Engineer: Which surface does this 81-residue minibinder cover on its target, a RelE/ParE family toxin from a Mesorhizobium type II toxin-antitoxin system?

Target: MEHEVVFHPQAKVELEELYEHISERASPAIAWSFVAGIRDHCRSLSTFPARGTERTEIKPGLRIVGYRRTVSIAFAVENERVLILGIFYGGRNITPELFEERR

Starting binder: MTLKEFLRELLEWAKREAREGKATTPRELVQALAREKDRRIKNEPEVDPFPVGVIIDLADAQEGVNVEELLEIFQELINQV

The two are predicted to dock like this:
């Protein structure tokens, strides 16, 4: 069974901010390639959504999977969907407060 | 030192590691690059370590490459910086 992958608006904002951060420091081409890789990795969850680590203590149903050495992807599997709840980089602490408005 | 200059020095170091047989697989070379980046960045406060990590990750994302091809990809990525 395949799940539809849907991005929460805040996760989209985080991707845009990541794009801008890399673009300013390296280049638009490098930023595009990296962000495209993140999006492709997120879409791969449609077929194997039970990846990563369950972090129920942060938020019920939350899973976190790493992308490469630098990015953590927070998501939840809901019915026939995978909801991408956050994109985090640089070893940022992932806390319950980050998800208070993300459903 | 600029990001591009830092990356060039890291590439030249990686080429020596490969020639000396100290990294014989792509996985070994990527691991070595990550460690050497961390060692060097301490002496380069003007270089942001995050985009260095991004470049290393992009090189590592290429499937089915050998060490020489990985070094070529790394150079190509530097050219885009």
């Amino acid at each position: 069974m395949e799940h539809e992958v849907v991005f929460h608006p805040q996760a989209k904002v985080e991707l845009e901010e990541l794009y801008e951060h890399i673009s300013e420091r390296a280049s638009p081409a490098i930023a595009w390639s990296f962000v495209a890789g993140i999006r492709d990795h997120c879409r791969s969850l449609s077929t194997f959504p039970a990846r990563g680590t369950e972090r129920t203590e942060i938020k019920p149903g939350l899973r976190i999977v790493g992308y490469r050495r630098t990015v953590s992807i927070a998501f939840a599997v809901e019915n026939e969907r995978v909801l991408i709840l956050g994109i985090f980089y640089g070893g940022r602490n992932i806390t319950p407060e980050l998800f208070e408005e993300r459903r | 030192m600029t990001l591009k200059e830092f990356l060039r020095e890291l590439l030249e170091w990686a080429k020596r590691e490969a020639r000396e047989g100290k990294a014989t697989t792509p996985r070994e070379l990527v691991q070595a690059l990550a460690r050497e980046k961390d060692r060097r960045i301490k002496n380069e406060p003007e270089v942001d370590p995050f985009p260095v990590g991004v470049i290393i990750d992009l090189a590592d994302a290429q499937e089915g490459v050998n060490v020489e091809e990985l070094l070529e990809i790394f150079q190509e990525l530097i050219n885009q910086v």

Analyst: It covers a hydrophobic helical patch, including target Leu18, Ile22, Ile30 and Phe34, bordered by Arg25, Arg68, Arg69, Thr70 and Tyr89. The binder's third helix supplies most of the contact. All structures and binding effects here are computed predictions, not measurements.

Engineer: Substitutions are in the binder, and the baseline is the best design so far. How does Gln31Asp in helix 2 fare?

Analyst: It scores above the start and becomes the baseline. Glutamine has no lasting target contact, while aspartate forms a salt bridge with target Arg69. That charge pairing probably explains the gain.

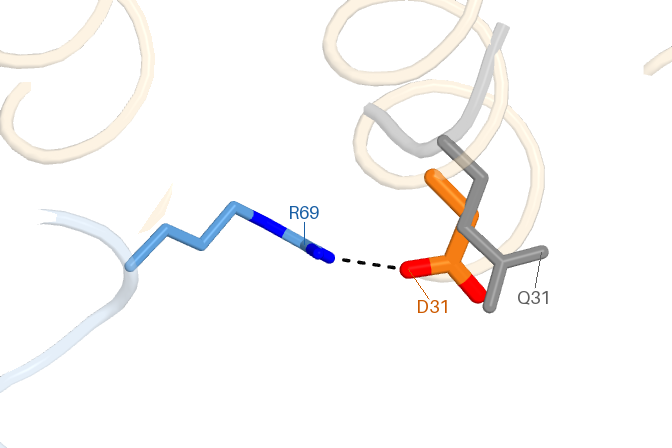
Gln31Asp by target Arg69, with the old side chain gray, the new one orange and target residues blue. Dashes in these pictures mark polar contacts in a single prediction; the description keeps to bonds found in a majority of the models.

Engineer: What about Asp57Gln in helix 3?

Analyst: That scores below the baseline. Glutamine still hydrogen-bonds to target Thr70 and reaches target Phe34, but bonds to the target backbone at Arg68 instead of Arg69. Binder Asp31 and Ala34 both lose Arg69, suggesting that the longer side chain unsettles the fit against this loop.

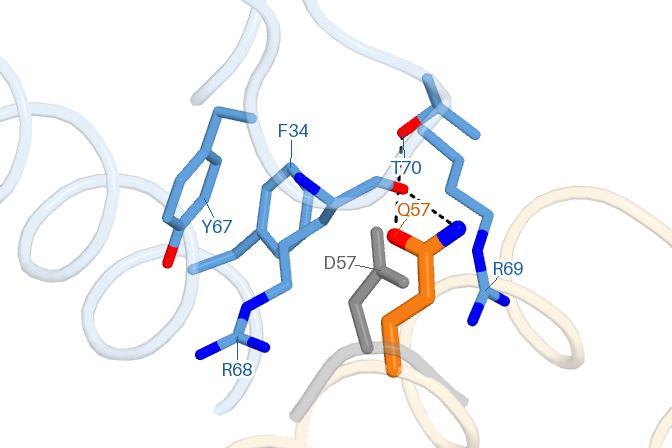
Asp57Gln with target Phe34, Arg68, Arg69 and Thr70.

Engineer: And Pro51Ile, earlier in that helix?

Analyst: It scores above the baseline and is kept. Proline rests against target Arg25; isoleucine also reaches target Ile22, plausibly burying more of the hydrophobic patch.

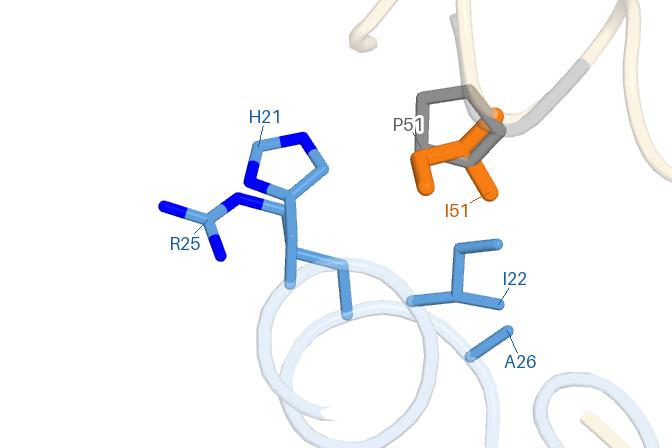
Pro51Ile beside target Ile22 and Arg25.

Engineer: What does Phe50Gly do next door?

Analyst: The design scores below the baseline. The ring nestles among target Leu18, His21, Ile22, Thr70 and Tyr89. Glycine offers only a backbone hydrogen bond to Tyr89, presumably leaving that space unfilled.

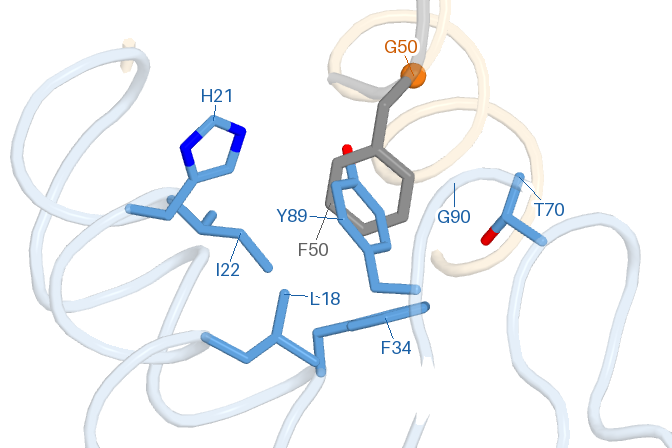
Phe50Gly among target Leu18, His21, Ile22, Thr70 and Tyr89.

Engineer: How about Glu44Tyr, in a loop?

Analyst: It scores level with the baseline, so glutamate stays. Neither the acid nor the aromatic ring makes steady contact with the target.

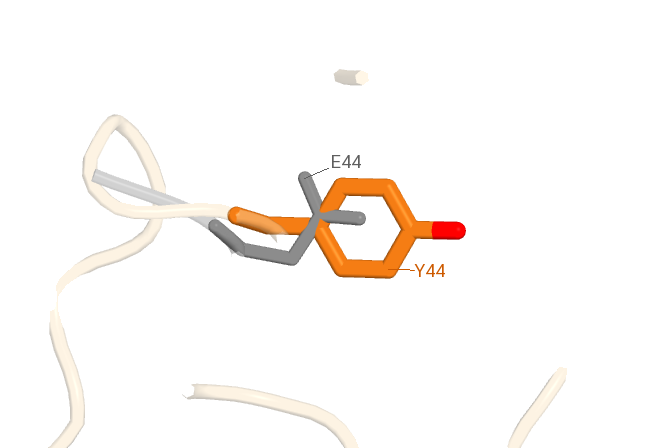
Glu44Tyr, with no target residue close enough to draw.

Engineer: And Glu12Ala in helix 1?

Analyst: There is no appreciable change, and the baseline stands. Alanine generally suits helices, but this position engages the target with neither side chain.

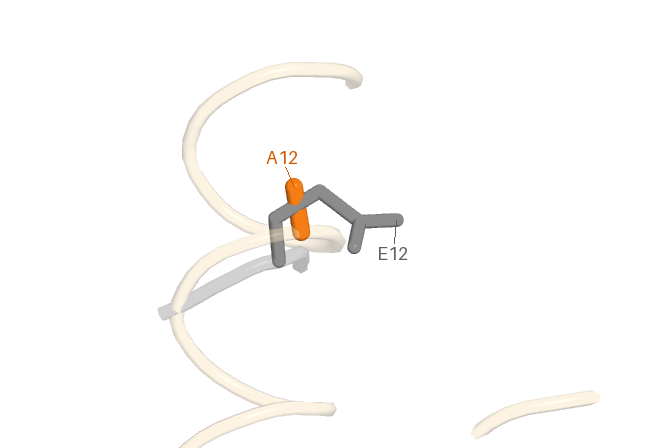
Glu12Ala, with no target residue in drawing range.

Engineer: What happens with its neighbour, Trp13Phe?

Analyst: It scores about the same and is not kept. The aromatic side chain shrinks, with no persistent target contact before or after.

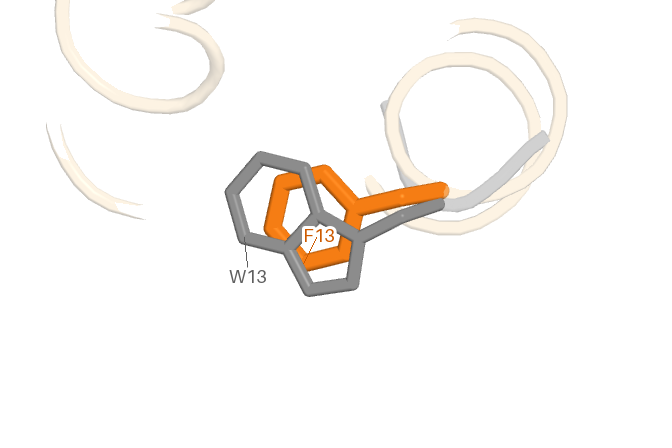
Trp13Phe, without any target residue nearby to show.

Engineer: How does Phe50Met compare?

Analyst: Methionine scores below the baseline. It retains target Leu18, His21, Ile22 and Tyr89 and adds a backbone hydrogen bond to Tyr89, but loses target Thr70. A flexible chain seems to fill this site less well than a broad, rigid ring.

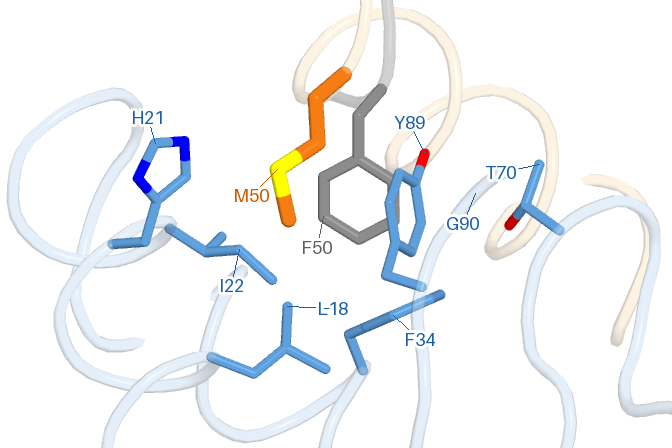
Phe50Met amid target Leu18, His21, Ile22, Thr70 and Tyr89.

Engineer: What about Asp57Phe?

Analyst: It scores far below the baseline. Aspartate hydrogen-bonds to target Thr70 and the backbone of target Arg69, which a phenyl ring cannot do. Bulk may crowd that loop, though the binder cannot be placed reliably enough to tell.

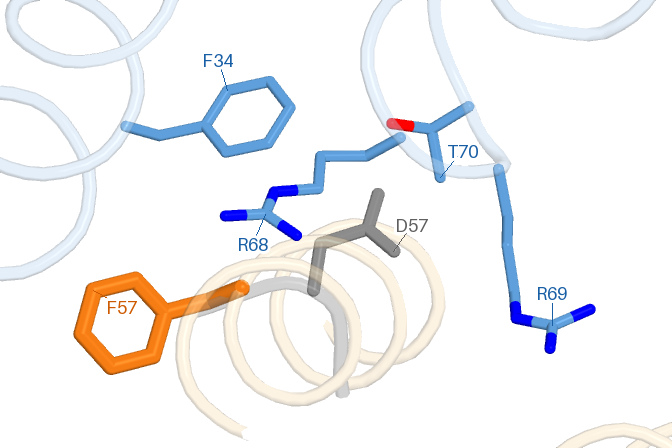
Asp57Phe laid onto the earlier design's pose, near target Arg68, Arg69 and Thr70.

Engineer: And Ile51Val?

Analyst: The two score about alike, and isoleucine stays. The shorter valine keeps target Arg25 but loses target Ile22, while binder Asp48 gains packing against Arg25. Reaching Ile22 therefore may not explain the earlier gain; replacing proline with a branched hydrophobic residue may be enough.

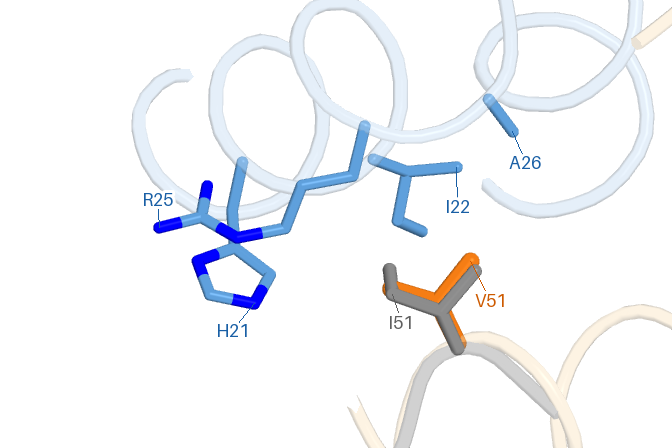
Ile51Val next to target Ile22 and Arg25.

Engineer: Where does Asp57His land?

Analyst: Far below the baseline. The binder shifts, and histidine merely grazes target Ala29 and Ser33 instead of holding the target's Arg68 to Thr70 stretch. The salt bridges from binder Asp31 and Asp48 disappear too. Again, a ring appears hard to accommodate here.

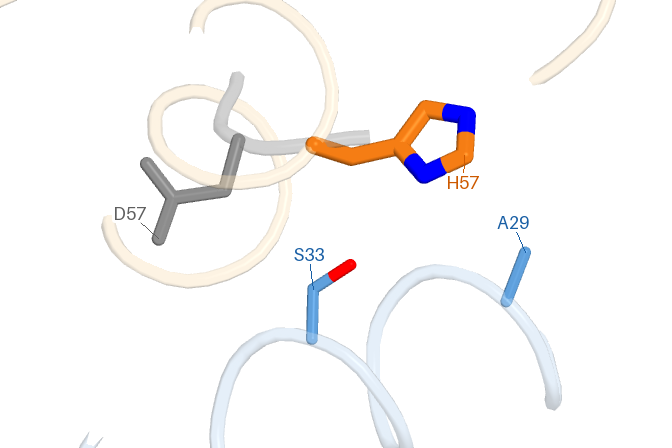
Asp57His with target Ala29 and Ser33, the old binder laid onto the new pose.

Engineer: What comes of Asp60Lys, further along helix 3?

Analyst: It scores below the baseline. Aspartate's salt bridge with target Arg68 is lost, and lysine finds no steady partner, as might be expected between like charges. Binder Ala34 and Asp57 also lose contacts with target Arg69.

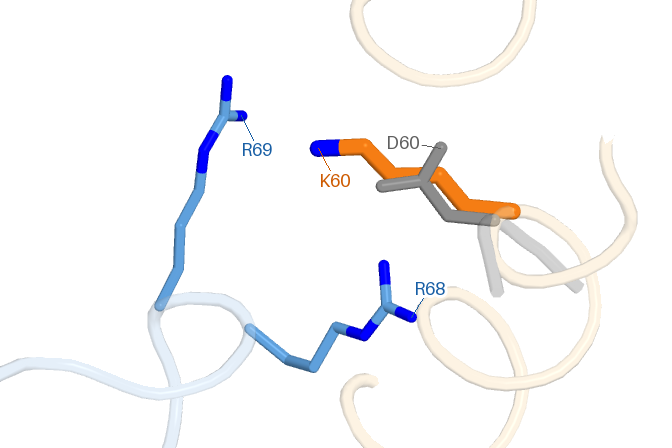
Asp60Lys near target Arg68 and Arg69.

Engineer: And Gln80Leu in helix 4?

Analyst: It scores on a par with the baseline and is left out. Both residues lie against target Ile30 and make a backbone hydrogen bond to target Ser27, so the side-chain amide seems dispensable.

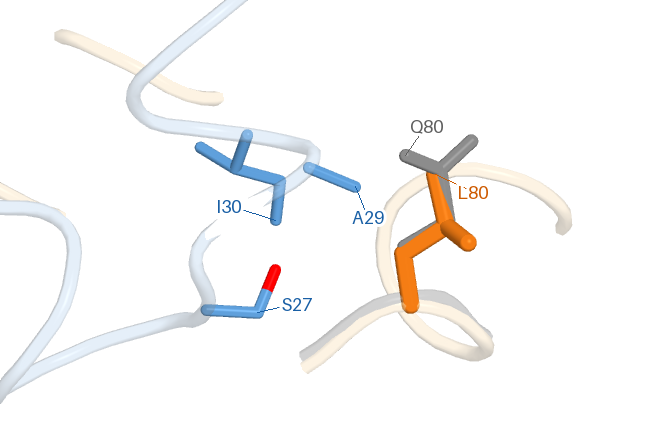
Gln80Leu alongside target Ser27, Ala29 and Ile30.

Engineer: How does Leu58Glu in helix 3 do?

Analyst: It scores roughly even, and leucine remains. Glutamate gives up target Ile30, keeps target Ser33 and Phe34, and hydrogen-bonds to Ser33. That bond may offset the losses, which include binder Asp48's salt bridge and contacts from binder Leu3 and Gln80.

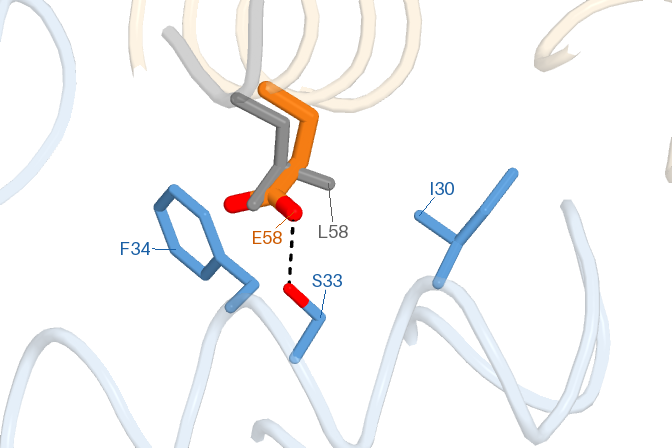
Leu58Glu with target Ile30, Ser33 and Phe34.

Engineer: What about Leu3Arg in helix 1?

Analyst: This design scores far below the baseline. Leucine touches target Ala26, whereas the arginine variant has no dependable placement. So small a contact hardly explains the drop; the charge might disturb the binder's fold or be repelled by target Arg25.

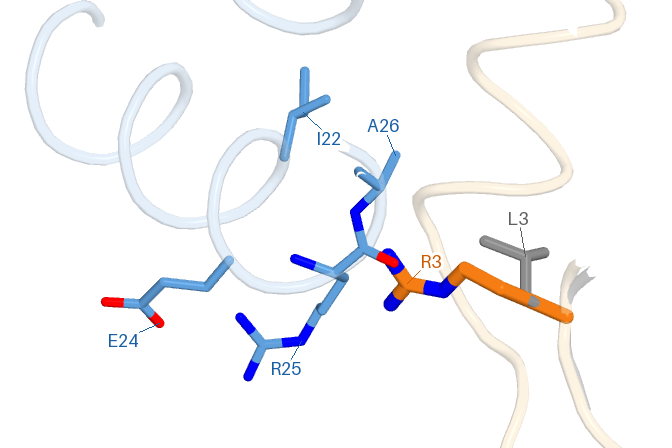
Leu3Arg laid onto the earlier design's pose, by target Arg25 and Ala26.

Engineer: And Asp57Ala?

Analyst: It scores about level, so aspartate is retained. Alanine loses the hydrogen bonds but still rests on target Arg68, while binder Ala61 gains contact with that arginine and binder Phe50 with target Val71. Given the glutamine, phenylalanine and histidine results, small size appears to matter more here than hydrogen bonding.

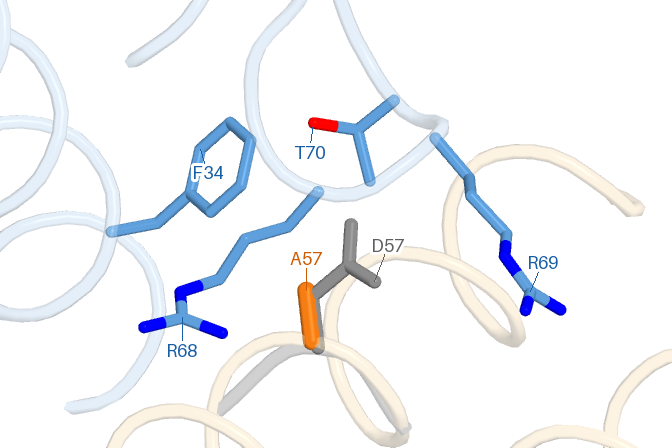
Asp57Ala beside target Arg68, Arg69 and Thr70.

Engineer: What does Asp48His do, in the loop before helix 3?

Analyst: Histidine scores far below the baseline. Aspartate pairs with target Arg25 and hydrogen-bonds to target His21. A larger, mostly neutral ring probably cannot replace it, but the variant's position is too uncertain to assign contacts.

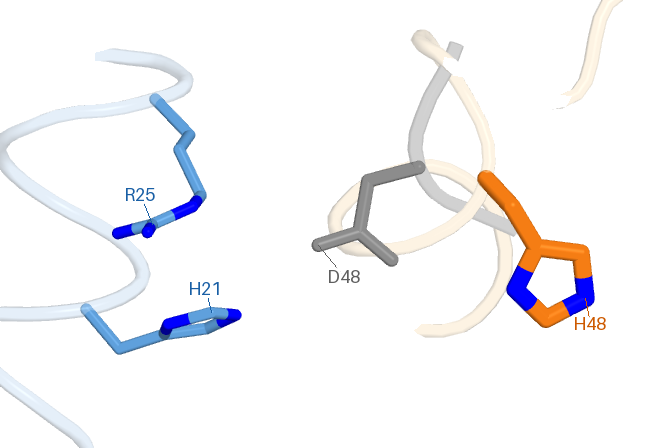
Asp48His laid onto the earlier design's pose, with target His21 and Arg25.

Engineer: How about Ala59Leu in helix 3?

Analyst: It scores above the baseline and is carried forward. Neither residue steadily touches the target, so the effect looks indirect. Binder Asp57 gains packing against target Phe34 and Thr70, plus a hydrogen bond to Thr70's backbone. Meanwhile binder Leu3 leaves target Ala26, and binder Leu58 and Leu77 leave target Ile30. The larger side chain may alter how the helices settle.

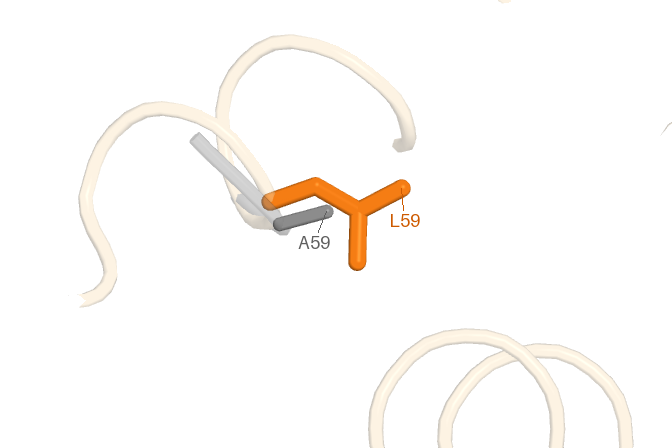
Ala59Leu, with no target residue near enough to appear.

Engineer: And Asp48Glu?

Analyst: That scores far below the baseline. The salt bridge to target Arg25 vanishes, and the binder sits differently, with glutamate only brushing target Tyr19 and Ser23. Since the charge is unchanged, aspartate's length or its influence on the loop probably matters.

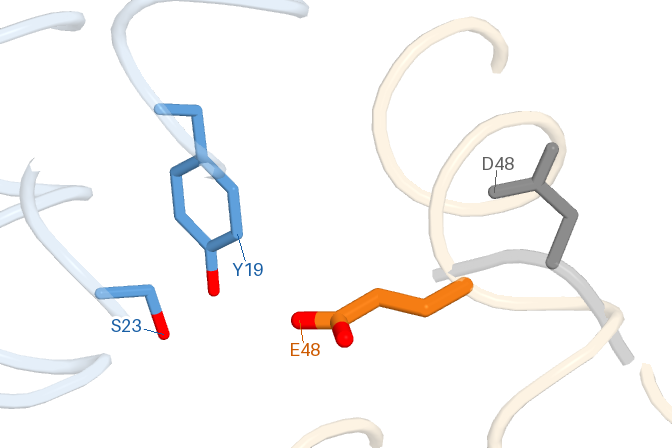
Asp48Glu with target Tyr19 and Ser23, the old binder laid onto the new pose.

Engineer: Which design is best overall?

Analyst: Gln31Asp/Pro51Ile/Ala59Leu, which scores far above the start and has a confidently predicted interface.

Final binder: MTLKEFLRELLEWAKREAREGKATTPRELVDALAREKDRRIKNEPEVDPFIVGVIIDLLDAQEGVNVEELLEIFQELINQV

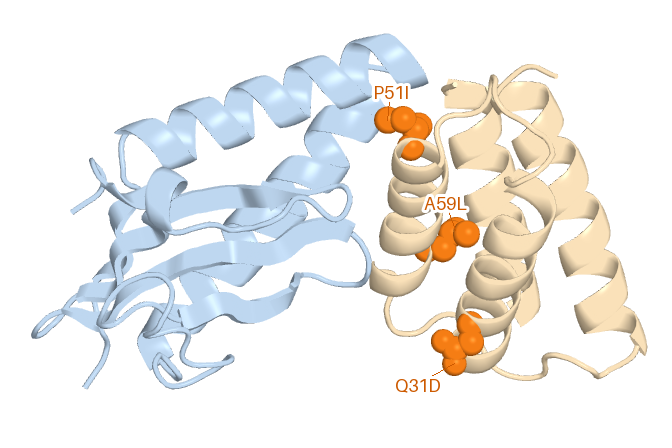
The final complex, with the target pale blue, the binder pale orange and the Gln31Asp/Pro51Ile/Ala59Leu side chains as orange spheres.

Engineer: What does this target want from a binder?

Analyst: The predictions favor a hydrophobic helix face flanked by acids. On the binder, that means an aromatic Phe50 and isoleucine or valine at 51, with Val54 and Ile55 covering more of the patch. Binder Asp31, Asp48 and Asp60 meet target Arg69, Arg25 and Arg68, respectively. Binder position 57 suits a small residue, aspartate or alanine, and leucine at 59 seems to help indirectly.

They disfavor rings or glutamine at binder position 57, glycine or methionine at 50, positive charge at 3 or 60, and histidine or even glutamate at 48.